A phenylalanine near the C terminus of small ribosomal subunit protein uS7 from Mesomycoplasma hyopneumoniae lay at the center of the site addressed by a 116-residue nanobody. Every structure and binding outcome described here was computed rather than measured.

Target sequence: MSRKKQAPVRNVLADPVFNSKLITKAINCTMLEGKKTTAQNILYSAFKLVEEKLQKDALEVFRQAVKNVTPLTEVRSRRIGGTNYQVPMEVRQKRQQTLALRWLILFARKRNEKTMIVKLANEIIDAYNKTGGAFKKKEDTHKMAEANRAFAHFKW

Starting nanobody: EVQLVESGGGLVQPGRSLTLSCAASGFTVSTYGMGWYRQAPGKQRELVAAIAYDVTFYADSVKGRFTISRDNAKNSIYLQMNSLRPEDTALYYCAALSLRTGQFYWGQGTQVTVSS

Structure prediction before any mutation:
Amino acid sequence: MSRKKQAPVRNVLADPVFNSKLITKAINCTMLEGKKTTAQNILYSAFKLVEEKLQKDALEVFRQAVKNVTPLTEVRSRRIGGTNYQVPMEVRQKRQQTLALRWLILFARKRNEKTMIVKLANEIIDAYNKTGGAFKKKEDTHKMAEANRAFAHFKW
Amino acid sequence: EVQLVESGGGLVQPGRSLTLSCAASGFTVSTYGMGWYRQAPGKQRELVAAIAYDVTFYADSVKGRFTISRDNAKNSIYLQMNSLRPEDTALYYCAALSLRTGQFYWGQGTQVTVSS
């Protein structure tokens, strides 16, 4: 009787606004100290650099970069009876995109280029090419989950 | 043919250290899950430590005292055992798990005895 869908996620993400929702989420992840206009300028200027360097539509490159760094599995620490367990779990679809965007911004910031615009452009390009810090983070997250799945077989 | 050969066991005094080795052949250790088990007389075999994808696991009874490692160039795994206790006395087995098929393989074991 009380079965329900994740209506906010489905209704908001399913229409043509989805592409603008991705950009809105990326701006929010880029934002520091509530400075939305600065974050918008950084993201849009990074897209221009991506187009210049790759000769491709920046939004399509960005979508593919996000897909390439999107985690499907992760481990969660679970405390049972005072003992911590590392449990492999599928990443919920909403969290998948959140992690991918967060990692792109985080690892862009860790780069050594002069401006955040150049850092972000280069991280997007690297992720598109299946390299860079965010992509490595995704691969390491999957390795941890796979290892902990294997450890369950050892414990039999 | 998969083979696992353990070595390095022996008699040691409590509080001392010992390093076990497991040489693998017939497969590449980096493509398998590798582990150390032990079995004391009259007890069930228990997992001590494991390594897969450069991630490690340790049983609570040995955590902080034992370290598993892998050397891909020598196709081997090791168990560094520090601060040994009499309850660590057991036959120690190397085990390999195919991450593709789930098939297990076992060595013949090496004896570790911790006694005054």
């Amino acid at each position: 009787m009380s079965r329900k869908k994740q209506a906010p996620v489905r209704n908001v993400l399913a229409d043509p606004v989805f592409n603008s929702k991705l950009i809105t989420k990326a701006i929010n992840c880029t934002m520091l100290e509530g400075k939305k206009t600065t974050a918008q300028n950084i993201l849009y200027s990074a897209f221009k650099l991506v187009e210049e360097k790759l000769q491709k539509d920046a939004l399509e490159v960005f979508r593919q970069a996000v897909k390439n760094v999107t985690p499907l599995t992760e481990v969660r620490s679970r405390r049972i009876g005072g003992t911590n367990y590392q449990v492999p779990m599928e990443v919920r679809q909403k969290r998948q995109q959140t992690l991918a965007l967060r990692w792109l911004i985080l690892f862009a910031r860790k780069r050594n280029e002069k401006t955040m615009i150049v850092k972000l452009a280069n991280e997007i390009i690297d992720a598109y090419n299946k390299t860079g810090g965010a992509f490595k983070k995704k691969e390491d997250t999957h390795k941890m989950a796979e290892a902990n799945r294997a450890f369950a077989h050892f414990k039999w | 043919e998969v083979q696992l050969v353990e070595s390095g066991g022996g008699l040691v005094q409590p509080g001392r250290s010992l390093t076990l080795s497991c040489a693998a052949s017939g497969f590449t250790v980096s493509t398998y899950g590798m582990g150390w088990y032990r079995q004391a007389p009259g007890k069930q075999r228990e997992l001590v430590a494991a390594i897969a994808y450069d991630v490690t696991f340790y049983a609570d009874s040995v955590k902080g005292r034992f370290t598993i490692s892998r050397d891909n160039a020598k196709n081997s795994i090791y168990l560094q055992m520090n601060s040994l206790r009499p309850e660590d006395t057991a036959l120690y087995y190397c085990a390999a798990l195919s991450l593709r098929t789930g098939q297990f393989y076992w060595g013949q074991g090496t004896q570790v005895t911790v006694s005054s």

Residues are numbered sequentially along each chain, not by an antibody convention. The site comprised a helical stretch from Lys143 to that phenylalanine, Phe154, and a tail of Lys155 and Trp156. In the starting model, the binder's Tyr37, Leu47, Ala50, Leu97 and Phe104 surrounded target Phe154, while CDR2 extended along the helix. Each trial was compared with the reference, the best design up to that point.

## Trial 1: G33F

Gly33 in the binder's CDR1 only grazed target Phe154. It seemed that G33F left predicted affinity lower, and the replacement was discarded. The variant could not be placed reliably, so a lack of room for the ring remained a conjecture.

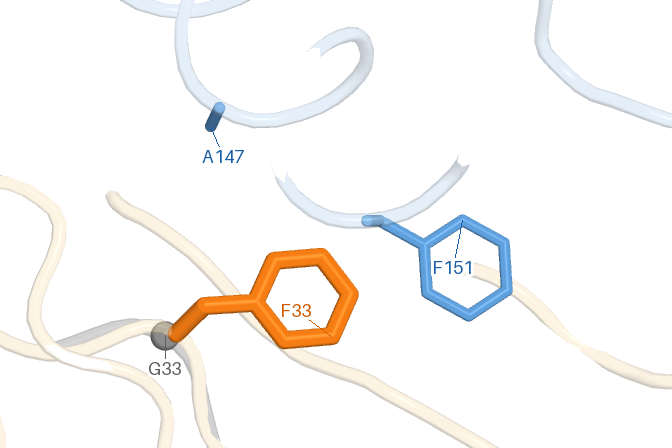
G33F near target Ala147 and Phe151, with the old binder laid onto the new pose, the old side chain gray, the new one orange and target residues blue. Each close-up shows one of several predicted models, with close polar atoms joined by dashes; a bond that most other predictions lack is treated as absent in the text.

## Trial 2: Y53Q

Tyr53 in CDR2 rested against target Lys143, Glu146 and Ala147. In terms of predicted binding, Y53Q was neither a gain nor a loss, and the reference stood. The pose was uncertain, but the result suggested that tyrosine was not essential beside these charged residues.

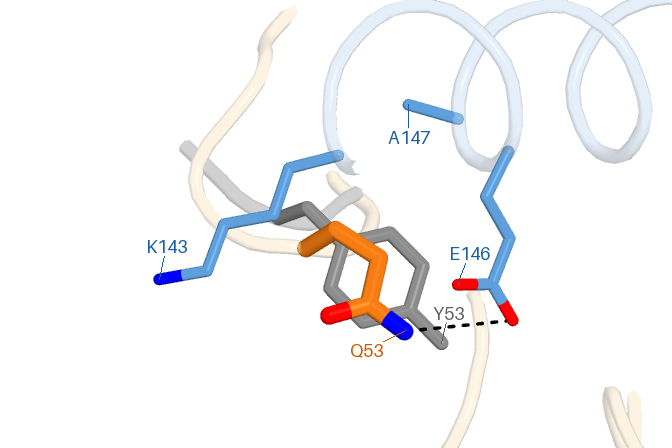
Y53Q with target Lys143, Glu146 and Ala147.

## Trial 3: I51Y/V55E/F104W

In CDR2, Ile51 brushed target Phe151, and Val55 contacted Met144, Ala147 and Phe151; in CDR3, Phe104 met target His153, Phe154 and Trp156. With I51Y/V55E/F104W, computed binding went down, and the set was rejected. No dependable pose emerged. Placing glutamate against a nonpolar patch was a plausible cost, although inseparable from the two enlargements.

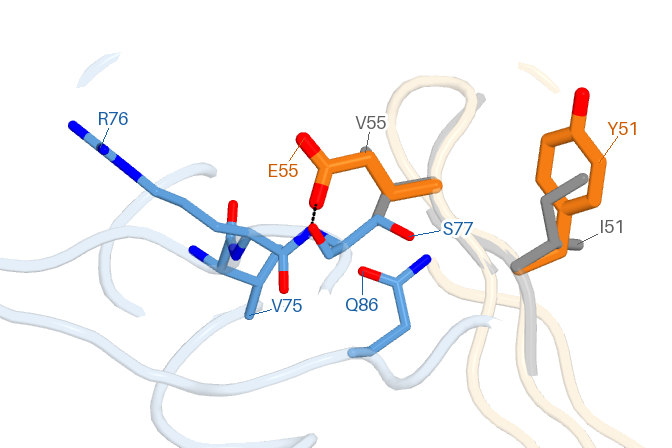
V55E and I51Y with target Val75, Arg76, Ser77 and Gln86, the old binder superposed on the new pose.

## Trial 4: A95L

Ala95, at the base of CDR3, made marginal contact with target Phe154. The A95L variant brought no predicted gain or loss and was not retained. Its placement was too uncertain to show whether leucine reached further toward the ring.

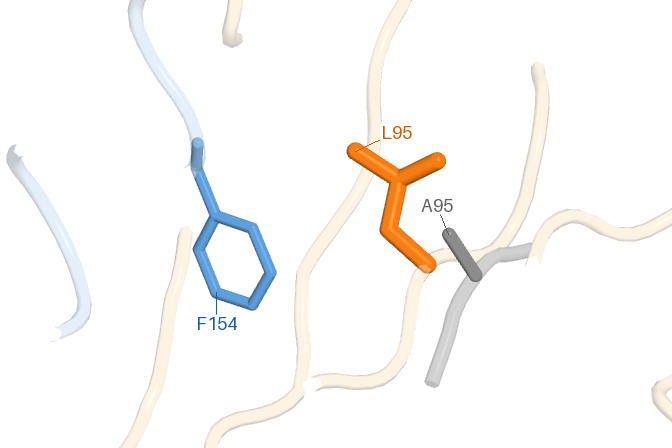
A95L with target Phe154.

## Trial 5: G33R/M34F/A52I

Gly33 and Met34 in CDR1 lay at the fringe of target Phe154, and Ala52 in CDR2 sat against target Ala147 and Phe151. G33R/M34F/A52I appeared to lower modelled affinity, so the reference was unchanged. The new contacts could not be established. Both trials that enlarged Gly33 fared worse, consistent with limited space there, but either accompanying replacement could have caused this loss.

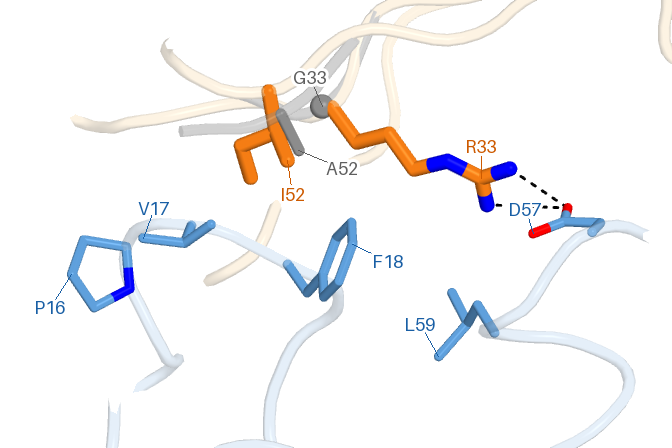
A52I and G33R with target Pro16, Val17, Phe18, Asp57 and Leu59, the old binder overlaid on the new pose.

## Trial 6: A50H

Ala50 in CDR2 touched the rings of target Phe151 and Phe154. For predicted binding, A50H was a step backward, and alanine stayed. Although the pose was unresolved, a larger, polar side chain probably fitted poorly where a methyl group had met both rings.

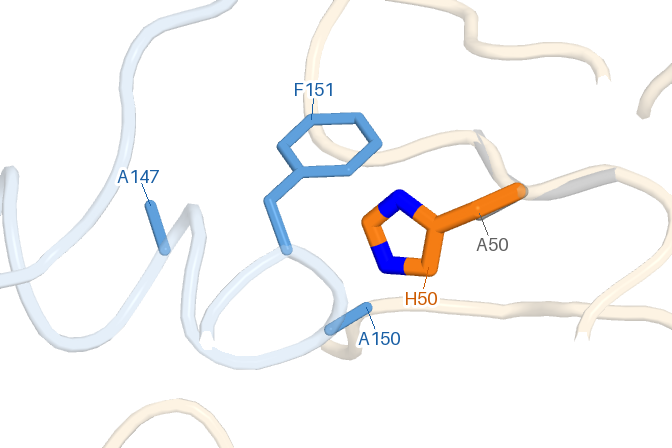
A50H with target Ala147, Ala150 and Phe151, the old binder superposed on the new pose.

## Trial 7: T56V

Thr56 in CDR2 had only glancing contact with target Phe151. Computed binding stayed put with T56V, which was not carried forward. No trustworthy pose was obtained, but exchanging a hydroxyl for a methyl group may have mattered little at so peripheral a position.

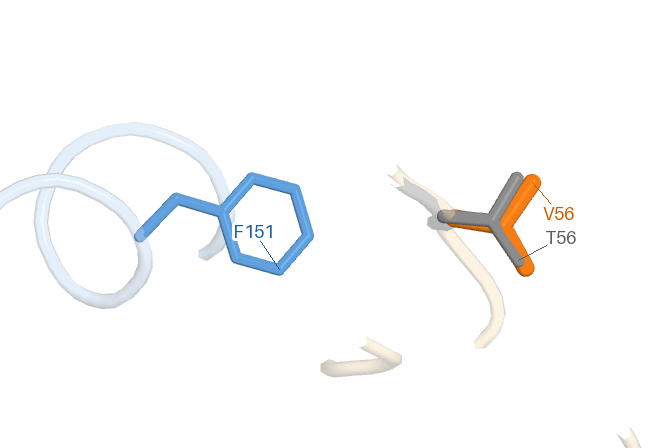
T56V with target Phe151.

## Trial 8: Y53H

The binder's Tyr53 still lay against target Lys143, Glu146 and Ala147. The Y53H variant was predicted to bind better and became the reference. His53 kept the contacts with Lys143 and Glu146, lost that with Ala147 and formed a hydrogen bond to Glu146; binder Leu99 also came against Glu146. Since glutamine can donate hydrogen bonds too but had not helped, the benefit probably depended on how the compact imidazole ring presented its donor to the carboxylate.

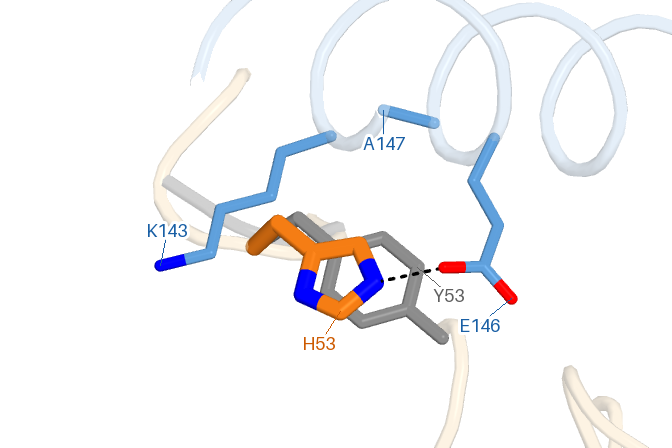
Y53H with target Lys143, Glu146 and Ala147.

## Trial 9: A52L/D54E/G102L

Binder Ala52 now contacted target Ala147, whereas Asp54 in CDR2 and Gly102 in CDR3 had no consistent partner. A52L/D54E/G102L seemed to leave predicted affinity higher, and all three replacements were carried forward. Leu52 reached target Glu146 as well as Ala147, Glu54 grazed Lys143, and Leu102 settled against His153, while binder Leu99 lost its close contact with Glu146. The leucines may have buried more of the helix, and the longer acid may have favored the lysine, but no contribution was isolated.

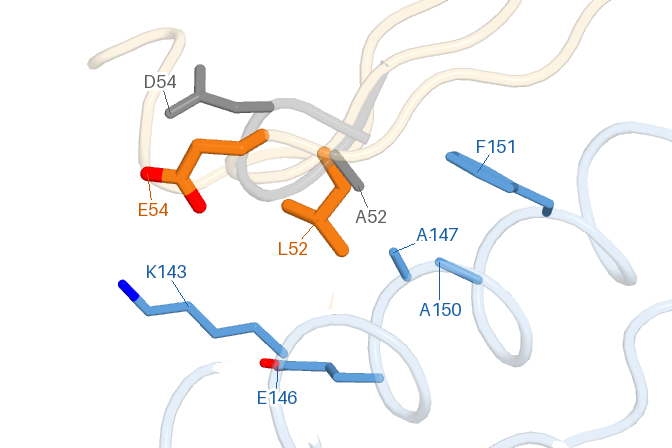
A52L and D54E with target Lys143, Glu146, Ala147, Ala150 and Phe151.

## Trial 10: F57M/L99P/Q103R

Phe57 in CDR2 leaned on target Phe151 and Lys155; in CDR3, Leu99 skimmed target Glu146 and Ala150, and Gln103 made no lasting contact. In terms of modelled binding, F57M/L99P/Q103R fell behind the reference and was set aside. Met57 kept Phe151 but lost Lys155, Pro99 only brushed Glu146, and Arg103 found no partner, although binder Tyr37 gained contact with target Trp156. The lost lysine contact or a proline constraint on CDR3 might have been responsible.

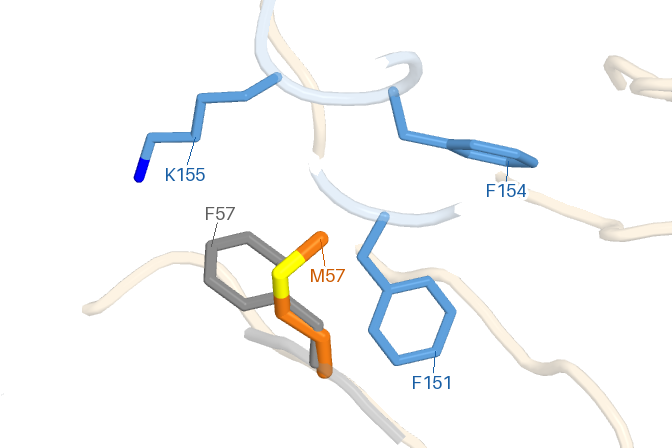
F57M with target Phe151, Phe154 and Lys155.

## Trial 11: M34V

Binder Met34 had only a faint contact with target Phe154. With M34V, predicted binding dropped sharply, and methionine was kept. The pose was unreliable, and the original contact did not explain so large a loss. This position usually points into the nanobody core, so a short, branched side chain may have disturbed support for the loops.

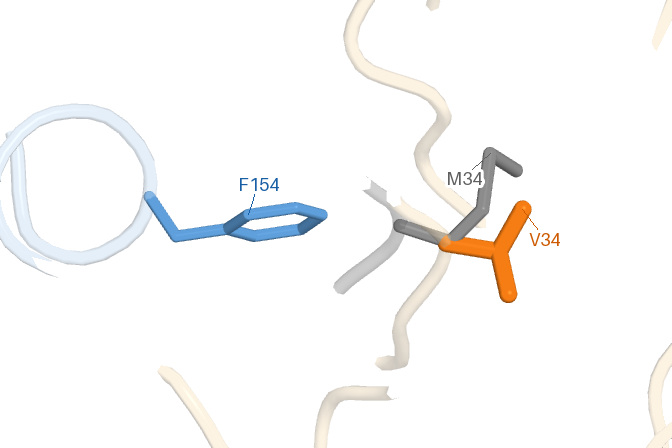
M34V with target Phe154.

## Trial 12: F57L

Binder Phe57 spanned target Phe151 and Lys155. The F57L variant was expected to bind slightly better and became the reference. Leu57 preserved both contacts, suggesting that an aromatic ring was unnecessary, although the unchanged partners did not explain the small gain.

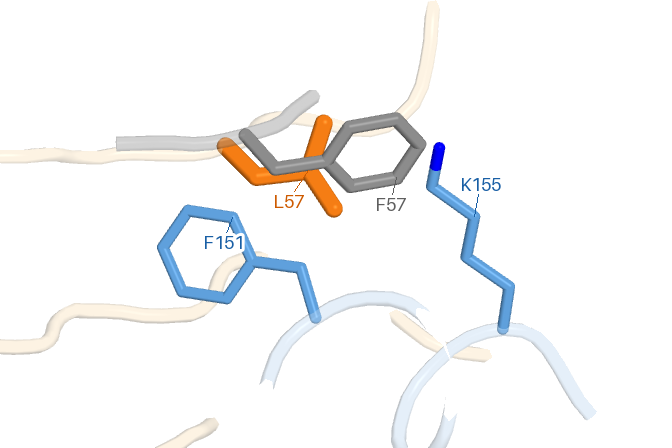
F57L with target Phe151 and Lys155.

## Trial 13: L97Q

Leu97 in CDR3 nestled against target Ala150, His153 and Phe154. L97Q appeared to leave computed affinity far lower and was rejected. Gln97 retained only Phe154, and new contacts from binder Leu52 to target Phe151 and from binder Phe104 to target Trp156 did not compensate. A polar amide was probably a poor substitute for leucine on this largely nonpolar surface.

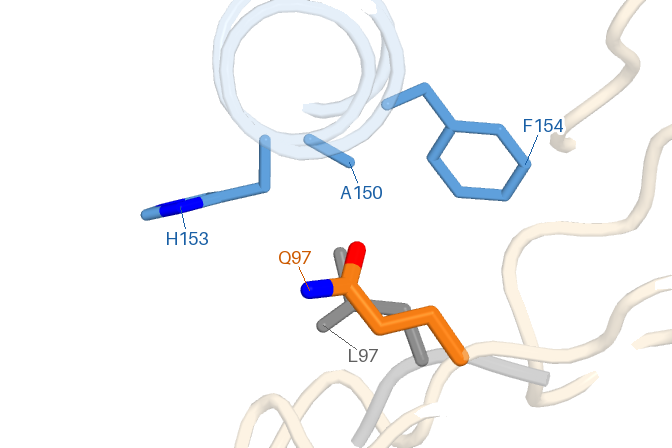
L97Q with target Ala150, His153 and Phe154.

## Trial 14: L57P

Binder Leu57 lay against target Phe151 and Lys155. For predicted binding, L57P was a large step backward, and leucine remained. The complex could not be modelled with confidence. Proline lacks a backbone amide hydrogen and may have distorted the strand leaving CDR2, besides offering less reach.

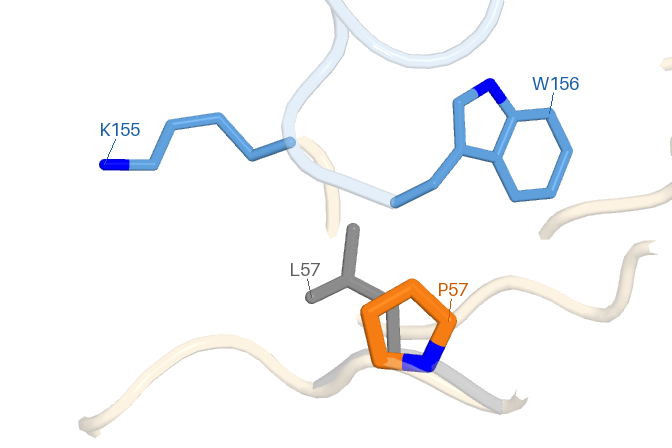
L57P with target Lys155 and Trp156, the old binder overlaid on the new pose.

## The resulting design

The best design came from trial 12 and carried A52L/Y53H/D54E/F57L/G102L.

Final sequence: EVQLVESGGGLVQPGRSLTLSCAASGFTVSTYGMGWYRQAPGKQRELVAAILHEVTLYADSVKGRFTISRDNAKNSIYLQMNSLRPEDTALYYCAALSLRTLQFYWGQGTQVTVSS

It was predicted to bind far better than the starting nanobody, with moderate confidence in the interface. In its model, binder Glu54 formed a salt bridge with target Lys143, and binder Leu99 again rested against target Glu146.

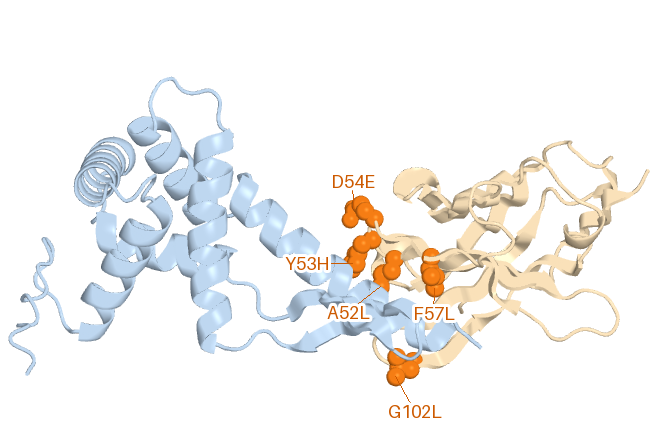
The whole final complex, with the target pale blue, the binder pale orange and side chains differing from the start as orange spheres.

## What the target favored

The predictions favored a hydrophobic enclosure for target Phe154, built from the binder's aromatic Tyr37 and Phe104, aliphatic Leu47 and Leu97, and small Ala50, with Tyr37 also hydrogen-bonding to the Phe154 backbone. Tyr37 and Leu47 were never varied, so their roles rested on contacts alone. Nonpolar Val55 and Leu57 of the binder covered target Phe151. At the charged end of the site, histidine at binder position 53 was preferred as a hydrogen-bond partner for target Glu146, while binder Leu52, Glu54 and Leu102 were supported only as a group.

The predictions argued against bulky residues at binder positions 33 and 50, and most strongly against valine at 34, proline at 57 and polar glutamine in place of Leu97.